Interviewer: We start with a 92-residue minibinder against the FZ domain of human secreted frizzled-related protein 3.

The target sequence is: AACEPVRIPLCKSLPWNMTKMPNHLHHSTQANAILAIEQFEGLLGTHCSPDLLFFLCAMYAPICTIDFQHEPIKPCKSVCERARQGCEPILIKYRHSWPENLACEELPVYDRGVCISP

The starting binder is: SLAVRKVKRQAKNILNAIDLIPLSKEERKALRKLVKKQVKKFLENPKGFTAADLRAQLAYAKGIINKSSLSDKEANFLKHSIEIFLREILSQ

This is the structural model for those sequences.
């Protein structure tokens, strides 16, 4: 698919303005990604981590620089880990857990491959 | 089924948050009633919940939370938790 403008309002503050579907959550359209990322507005409002927004936007609206490219660039594992470290405590406090589909374990490490970080 | 397990898990999560967050007695009662009613409706008709229903129920819950004496952190987490639950129902 071709690159398209980022339309997710939450992600307008990020340093990229072009994205491509499917994203890393396997949404086939940006409309579906927009609806899905909205679930995190409350968690973002807890200010649990300064890295959470970047991480979510990198997953839901990954940067796109080349039309018809292979897989979109993933966020670096370290970004995920910082977001999780900040936000997992409030989740556990109220008997929730870090979302399985946002697990950090399989994300790339910066010095071993291409990934995006703030 | 898998759908029932997922909805019940998210219901348990939001009910835990409701019980642990320092809501008034009336606020807790109203939010618990919302959760239990939506689970009952889901079990009766799993496909009956629409995007409009999500918006209406979420607005109702946020109205209660916005009028509470909760801290911003508590209020925003509770909003997150109820939204996750309602979205689980919608996704089925």
């Amino acid at each position: 698919a071709a690159c398209e403008p980022v339309r997710i309002p939450l992600c307008k503050s990020l340093p990229w303005n072009m994205t491509k579907m499917p994203n890393h959550l396997h949404h086939s359209t940006q409309a579906n990604a927009i609806l899905a990322i909205e679930q995190f507005e409350g968690l973002l409002g807890t200010h649990c981590s300064p890295d959470l927004l970047f991480f979510l936007c990198a997953m839901y609206a990954p940067i796109c620089t080349i039309d018809f490219q292979h897989e979109p660039i993933k966020p670096c594992k370290s970004v995920c880990e910082r977001a999780r470290q900040g936000c997992e405590p409030i989740l556990i406090k109220y008997r929730h857990s870090w979302p399985e589909n946002l697990a950090c374990e399989e994300l790339p490490v910066y010095d071993r491959g291409v990934c995006i970080s703030p | 089924s898998l759908a029932v397990r997922k909805v019940k898990r998210q219901a348990k999560n939001i009910l835990n948050a409701i019980d642990l967050i320092p809501l008034s007695k009336e606020e807790r009662k109203a939010l618990r009633k919302l959760v239990k009613k939506q689970v009952k409706k889901f079990l009766e008709n799993p496909k009956g919940f629409t995007a409009a229903d999500l918006r209406a129920q979420l607005a109702y819950a946020k109205g209660i939370i916005n009028k509470s004496s909760l801290s911003d952190k508590e209020a925003n987490f509770l909003k997150h938790s109820i939204e996750i639950f309602l979205r689980e129902i919608l996704s089925q």

How does it sit?

Designer: Mainly on its fourth helix. Binder F77 lies against the target's L43, I90, L91, Y94 and H96, while binder H80, E83, I84 and R87 follow the target's helical stretch from L35 to L43. The binder's first helix and the adjoining loop meet target Y94, R95 and H96. All structures and binding changes here come from computer prediction, not from lab measurement.

Interviewer: What does H80->F do in the binder?

Designer: H80 hydrogen-bonds to the backbone of target Q39 and touches F40, G42 and L43. The mutation is predicted to be helpful, and this mutant becomes the parent sequence. Phenylalanine gives up the hydrogen bond but keeps those neighbours and reaches target L91, so it may fit this largely nonpolar patch better than histidine.

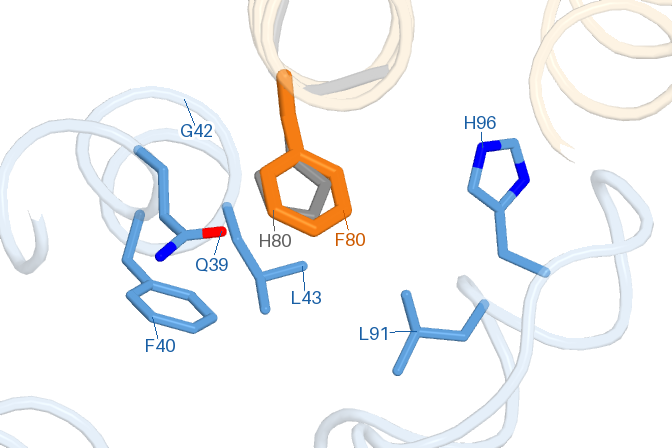
H80->F beside target Q39, F40, G42, L43 and L91, with the old side chain gray, the new one orange and target residues blue. The close-ups each come from a single predicted structure, whose polar contacts are dashed; the text follows the consensus of the predictions, so the two can differ.

Interviewer: What about E74->M, F77->I and F80->I together?

Designer: E74 only grazes target Y94, while the two phenylalanines cover the surface around target L43 and L91. The mutant scores far below the parent sequence, and the binder cannot be placed reliably. Branched isoleucines may be poor substitutes for the flat rings, though the mutations aren't separated here.

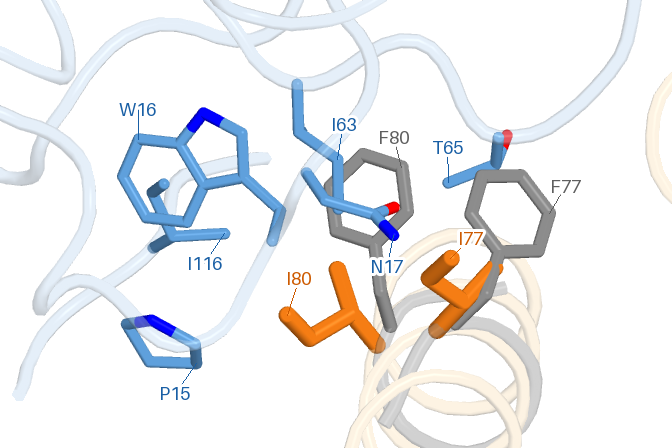
F80->I and F77->I, with the parent binder overlaid on the new pose, near target P15, W16, N17 and I63.

Interviewer: And N76->G, F77->S and S81->Y?

Designer: N76 hydrogen-bonds to the backbone of target G45, S81 bonds to target H96, and F77 occupies the hydrophobic patch. This combination is predicted to be very harmful, leaving no dependable pose. Losing the ring is a plausible cause, but glycine could also loosen the helix, and tyrosine could crowd the interface.

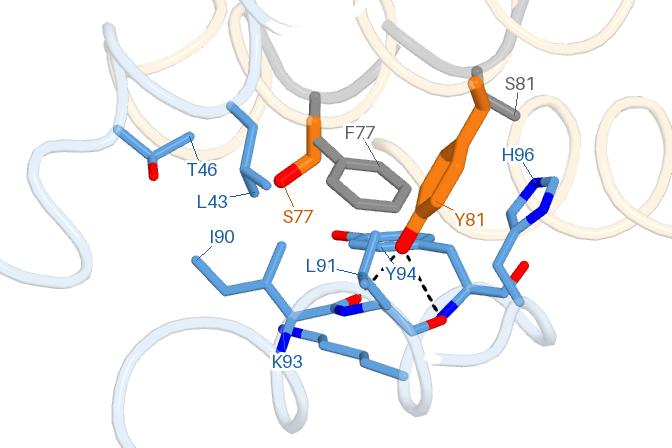
F77->S and S81->Y with target L43, I90, L91, Y94 and H96.

Interviewer: How does N13->Y fare?

Designer: N13, on the first helix, rests against target H96. The mutant scores below the parent sequence. Tyrosine keeps that contact and adds a hydrogen bond to target S97, while binder R9 gains a salt bridge with target E100. These contacts don't explain the drop.

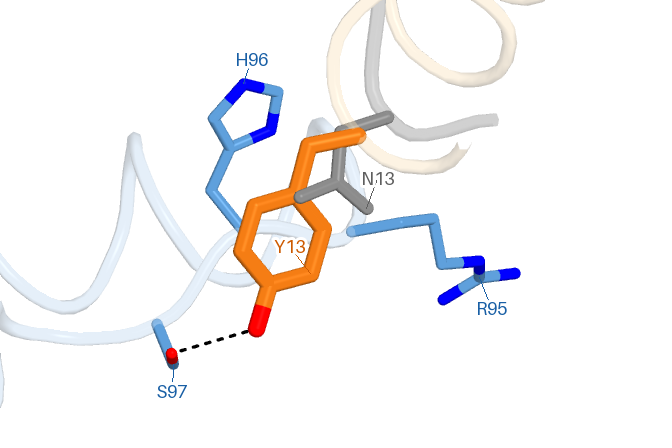
N13->Y beside target R95, H96 and S97.

Interviewer: Suppose F77->L, S81->Y and R87->Q are combined?

Designer: F77 spans the hydrophobic patch, S81 bonds to target H96, and R87 bonds to the backbone of target L35 and touches Q39. The set is predicted to be very harmful. Q87 keeps the arginine's contacts, but L77 touches only target T46, I90 and Y94. Binder Y81 now lies against target L91, Y94 and H96 and bonds to the I90 backbone. Perhaps leucine underfills the patch and tyrosine cannot compensate. Binder E83 also comes near the like-charged target E38.

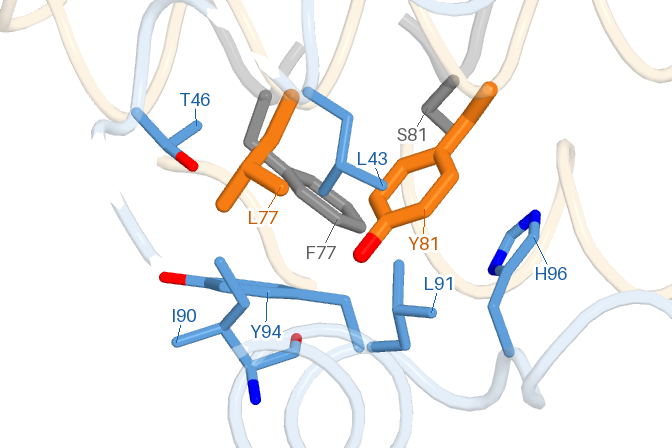
F77->L and S81->Y among target L43, T46, I90, L91, Y94 and H96.

Interviewer: What happens with N16->Q?

Designer: N16, on the first helix, touches target R95. This mutant scores slightly above the parent sequence and takes its place. The longer amide still touches R95, and binder I84 loses contact with target Q39, so the small gain has no clear structural explanation.

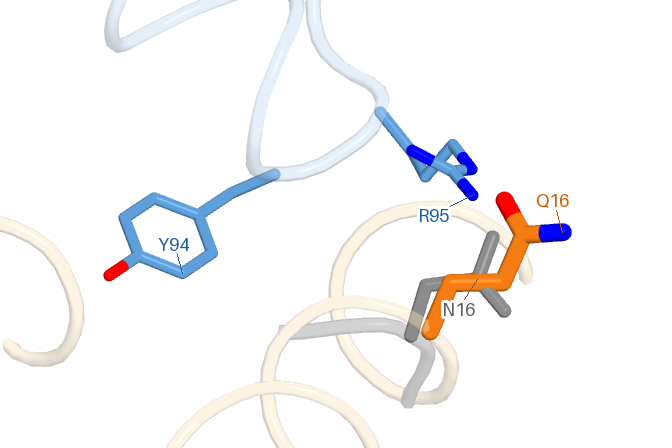
N16->Q next to target Y94 and R95.

Interviewer: And G63->S?

Designer: G63 sits on the third helix, with no lasting target contact. The mutation is predicted to be harmless, with no real change, and isn't kept. Serine also stays off the target, which probably explains it, although binder I84 regains its contact with target Q39.

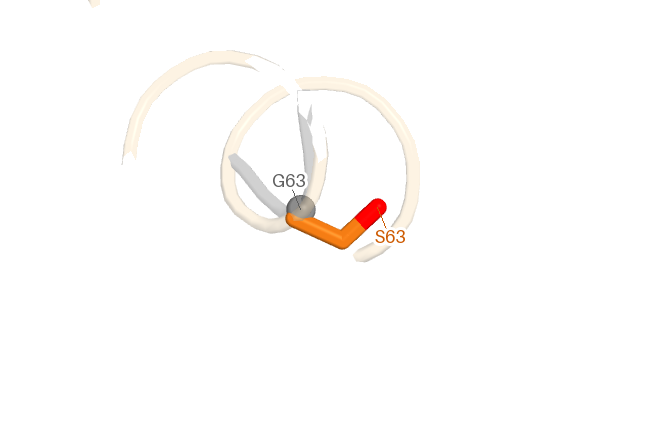
G63->S, with no target residue near enough to draw.

Interviewer: What of Q16->N, E83->H and R87->Y?

Designer: Q16 touches target R95, both E83 and R87 touch target Q39, and R87 bonds to the target's L35 backbone. Together the mutations are predicted to be helpful, and all three enter the parent sequence. The restored N16 still meets R95. H83 bonds to the backbone of target E38 and touches E38 and Q39, while Y87 lies over target L35, A36 and Q39. Removing an acid near E38 and laying a ring along the helix could both help, but neither is tested alone.

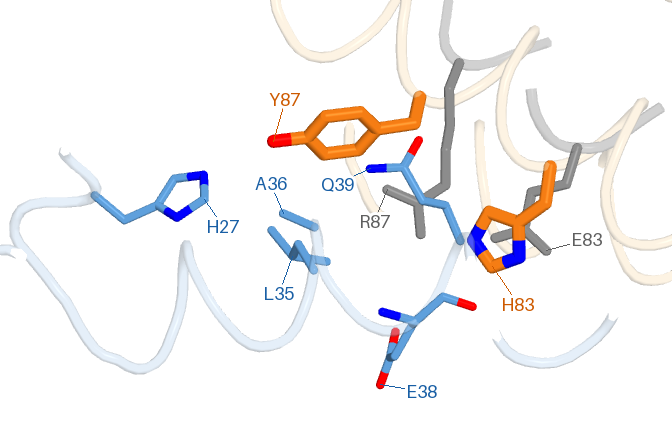
R87->Y and E83->H with target H27, L35, A36, E38 and Q39.

Interviewer: How does N13->S compare?

Designer: N13 still leans on target H96. The mutant scores about level with the parent sequence, which stays. Serine keeps that contact and bonds to the backbone of target R95. Such a bond may gain little because it replaces bonds to water.

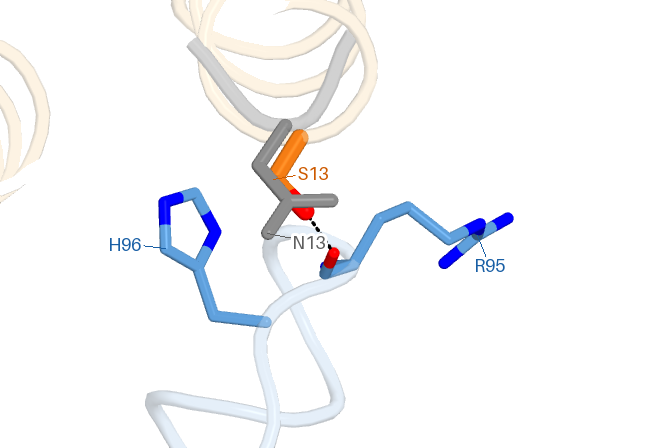
N13->S beside target R95 and H96.

Interviewer: What does N76->Y do?

Designer: N76 lies over target G42 and G45, bonding to the G45 backbone. The swap is predicted to be harmless but brings no gain, so it isn't carried forward. Tyrosine loses the bond, covers both glycines and reaches target T46, possibly an even trade.

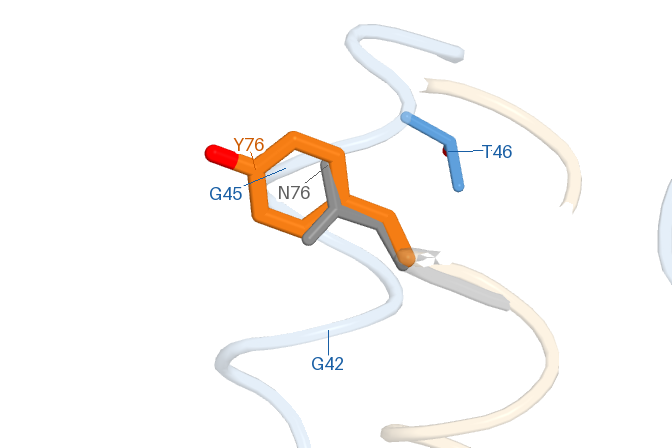
N76->Y with target G42, G45 and T46.

Interviewer: And I14->Q, H83->E and Y87->W?

Designer: I14 just brushes target H96, H83 meets target E38 and Q39, and Y87 covers target L35, A36 and Q39. The mutant scores slightly below the parent sequence. Q14 remains marginal, W87 loses the L35 contact, and E83 bonds to the target's G42 backbone but sits near its E41. Repulsion between those acids or a poorer ring fit might account for the dip.

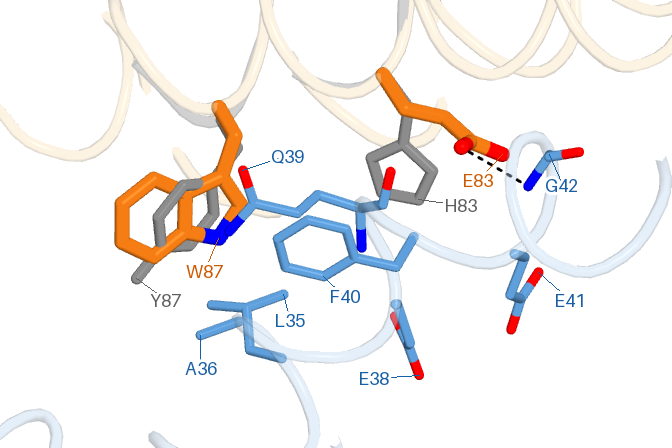
H83->E and Y87->W along target L35, A36, E38, Q39, E41 and G42.

Interviewer: What about N76->W?

Designer: N76 again starts against target G42 and G45, with its backbone hydrogen bond. This mutation is predicted to be very harmful, and no trustworthy pose emerges. Since tyrosine is tolerated without the bond, the likelier trouble is tryptophan's larger double ring so close to the target's backbone.

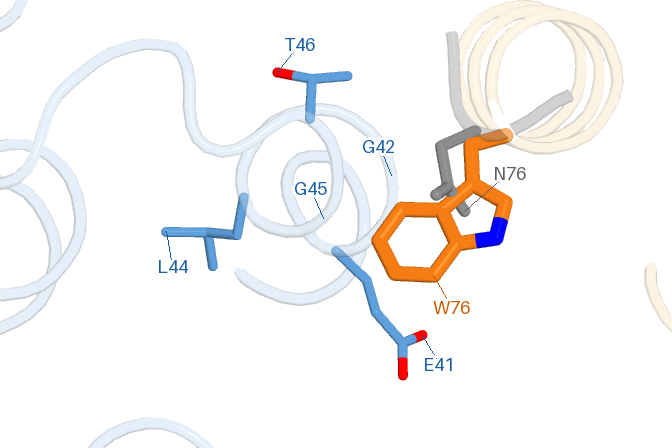
N76->W near target E41, G42, L44, G45 and T46.

Interviewer: How does F80->N turn out?

Designer: F80 contacts target F40, G42, L43 and L91. The mutant scores about the same as the parent sequence, which keeps phenylalanine. Asparagine retains G42 and L43 and hydrogen-bonds to the L43 backbone, which may offset the lost packing. So in this background the position doesn't require a hydrophobic ring.

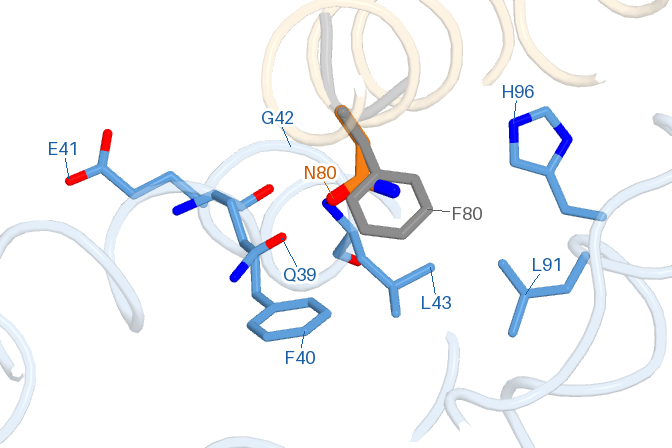
F80->N among target F40, G42, L43 and L91.

Interviewer: Take N13->L, F77->R and H83->L together.

Designer: N13 touches target H96, F77 fills the hydrophobic patch, and H83 bonds to the target's E38 backbone. The result scores far below the parent sequence, with the binder's placement uncertain. Burying arginine's charge among leucines and isoleucine is a likely cause, though the change at binder position 83 may contribute.

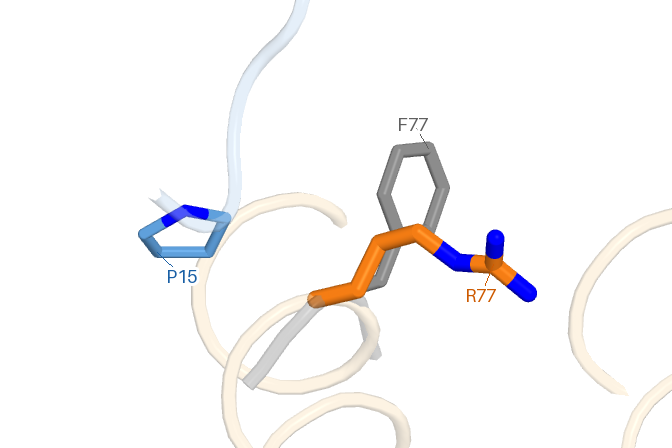
F77->R, with the parent binder overlaid on the new pose, near target P15.

Interviewer: What does E74->M do alone?

Designer: E74 hardly reaches target Y94. The mutation is predicted to be harmless, without benefit, and is left out. Methionine does settle against Y94, apparently to little effect. That points to the isoleucines as the problem in the earlier mutant containing it.

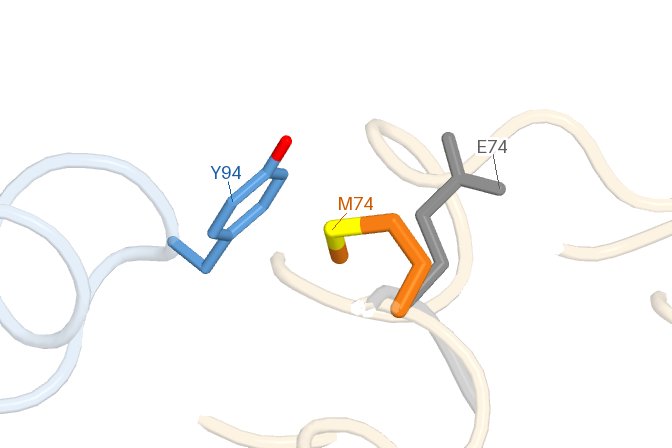
E74->M beside target Y94.

Interviewer: And N13->L alone?

Designer: N13's partner is target H96. This mutant scores on a par with the parent sequence and isn't adopted. Leucine touches H96 too, suggesting that the contact needn't be polar and that the earlier triple mutant suffers from its changes at binder positions 77 or 83.

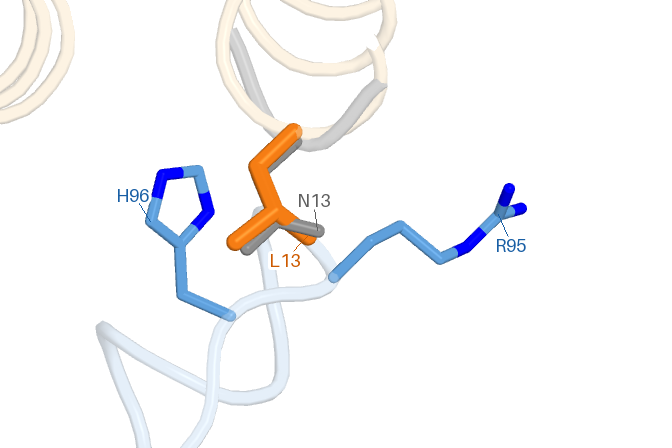
N13->L next to target R95 and H96.

Interviewer: How about R5->K, A11->G and N16->S?

Designer: All are on the first helix, and only N16 has a steady partner, target R95. The trio is predicted to be harmless, and the parent sequence stands. Serine keeps that contact and the other two still lack one, which may be why little changes.

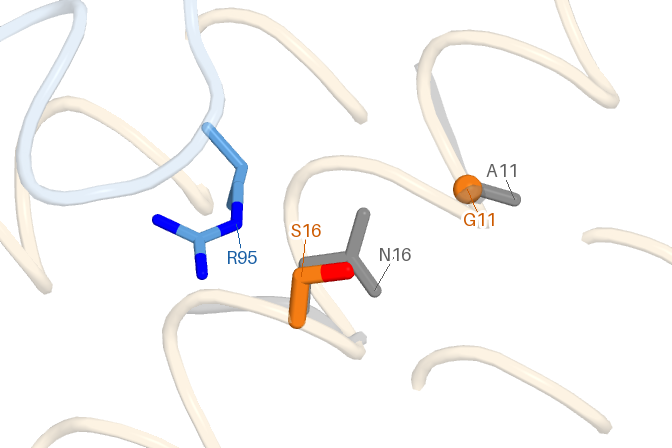
N16->S and A11->G with target R95.

Interviewer: And R9->K, N13->K and A51->E?

Designer: R9 forms a salt bridge with target E100, N13 meets target H96, and A51, on the third helix, skims target L35. The mutant scores roughly level with the parent sequence and isn't kept. K9 loses the bridge, K13 still touches H96, and E51 rests against L35. The bridge seems dispensable, although new contacts could mask its loss.

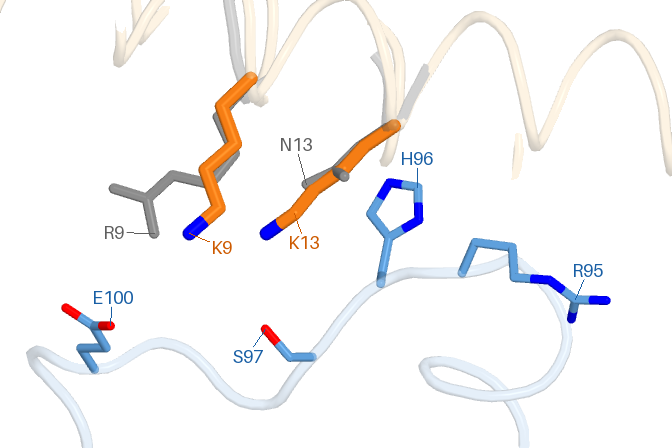
N13->K and R9->K with target R95, H96, S97 and E100.

Interviewer: Which design ranks highest overall?

Designer: The one carrying H80->F, E83->H and R87->Y, with position 16 back at asparagine. It scores far above the start, and its interface is predicted with confidence.

Its sequence is: SLAVRKVKRQAKNILNAIDLIPLSKEERKALRKLVKKQVKKFLENPKGFTAADLRAQLAYAKGIINKSSLSDKEANFLKFSIHIFLYEILSQ

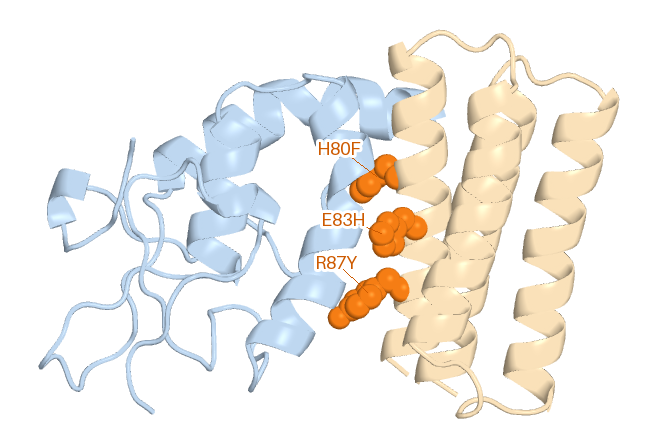
The whole final complex, with the target pale blue, the binder pale orange and side chains that differ from the start as orange spheres.

Interviewer: So what does this target want from a binder?

Designer: The predictions favor a helix that sets phenylalanine 77 against the target's L43, I90, L91, Y94 and H96. Every mutant replacing it scores far below its parent, though each carries other mutations too. At binder position 80, phenylalanine is favored over histidine, and asparagine with a backbone hydrogen bond also serves. Histidine 83 and tyrosine 87 are favored as a pair along target L35 to Q39. Serine 81, bonded to target H96, is the safer choice there, since tyrosine appears only in mutants that score poorly.

The binder's first helix is more forgiving. Position 13 accepts serine, leucine or lysine, and glutamine at 16 gives a slight edge in one background. The predictions argue against tyrosine at 13, tryptophan at 76 and, more tentatively, an acid at 83 near target E38 and E41. They also show that extra contacts around the rim need not improve predicted binding.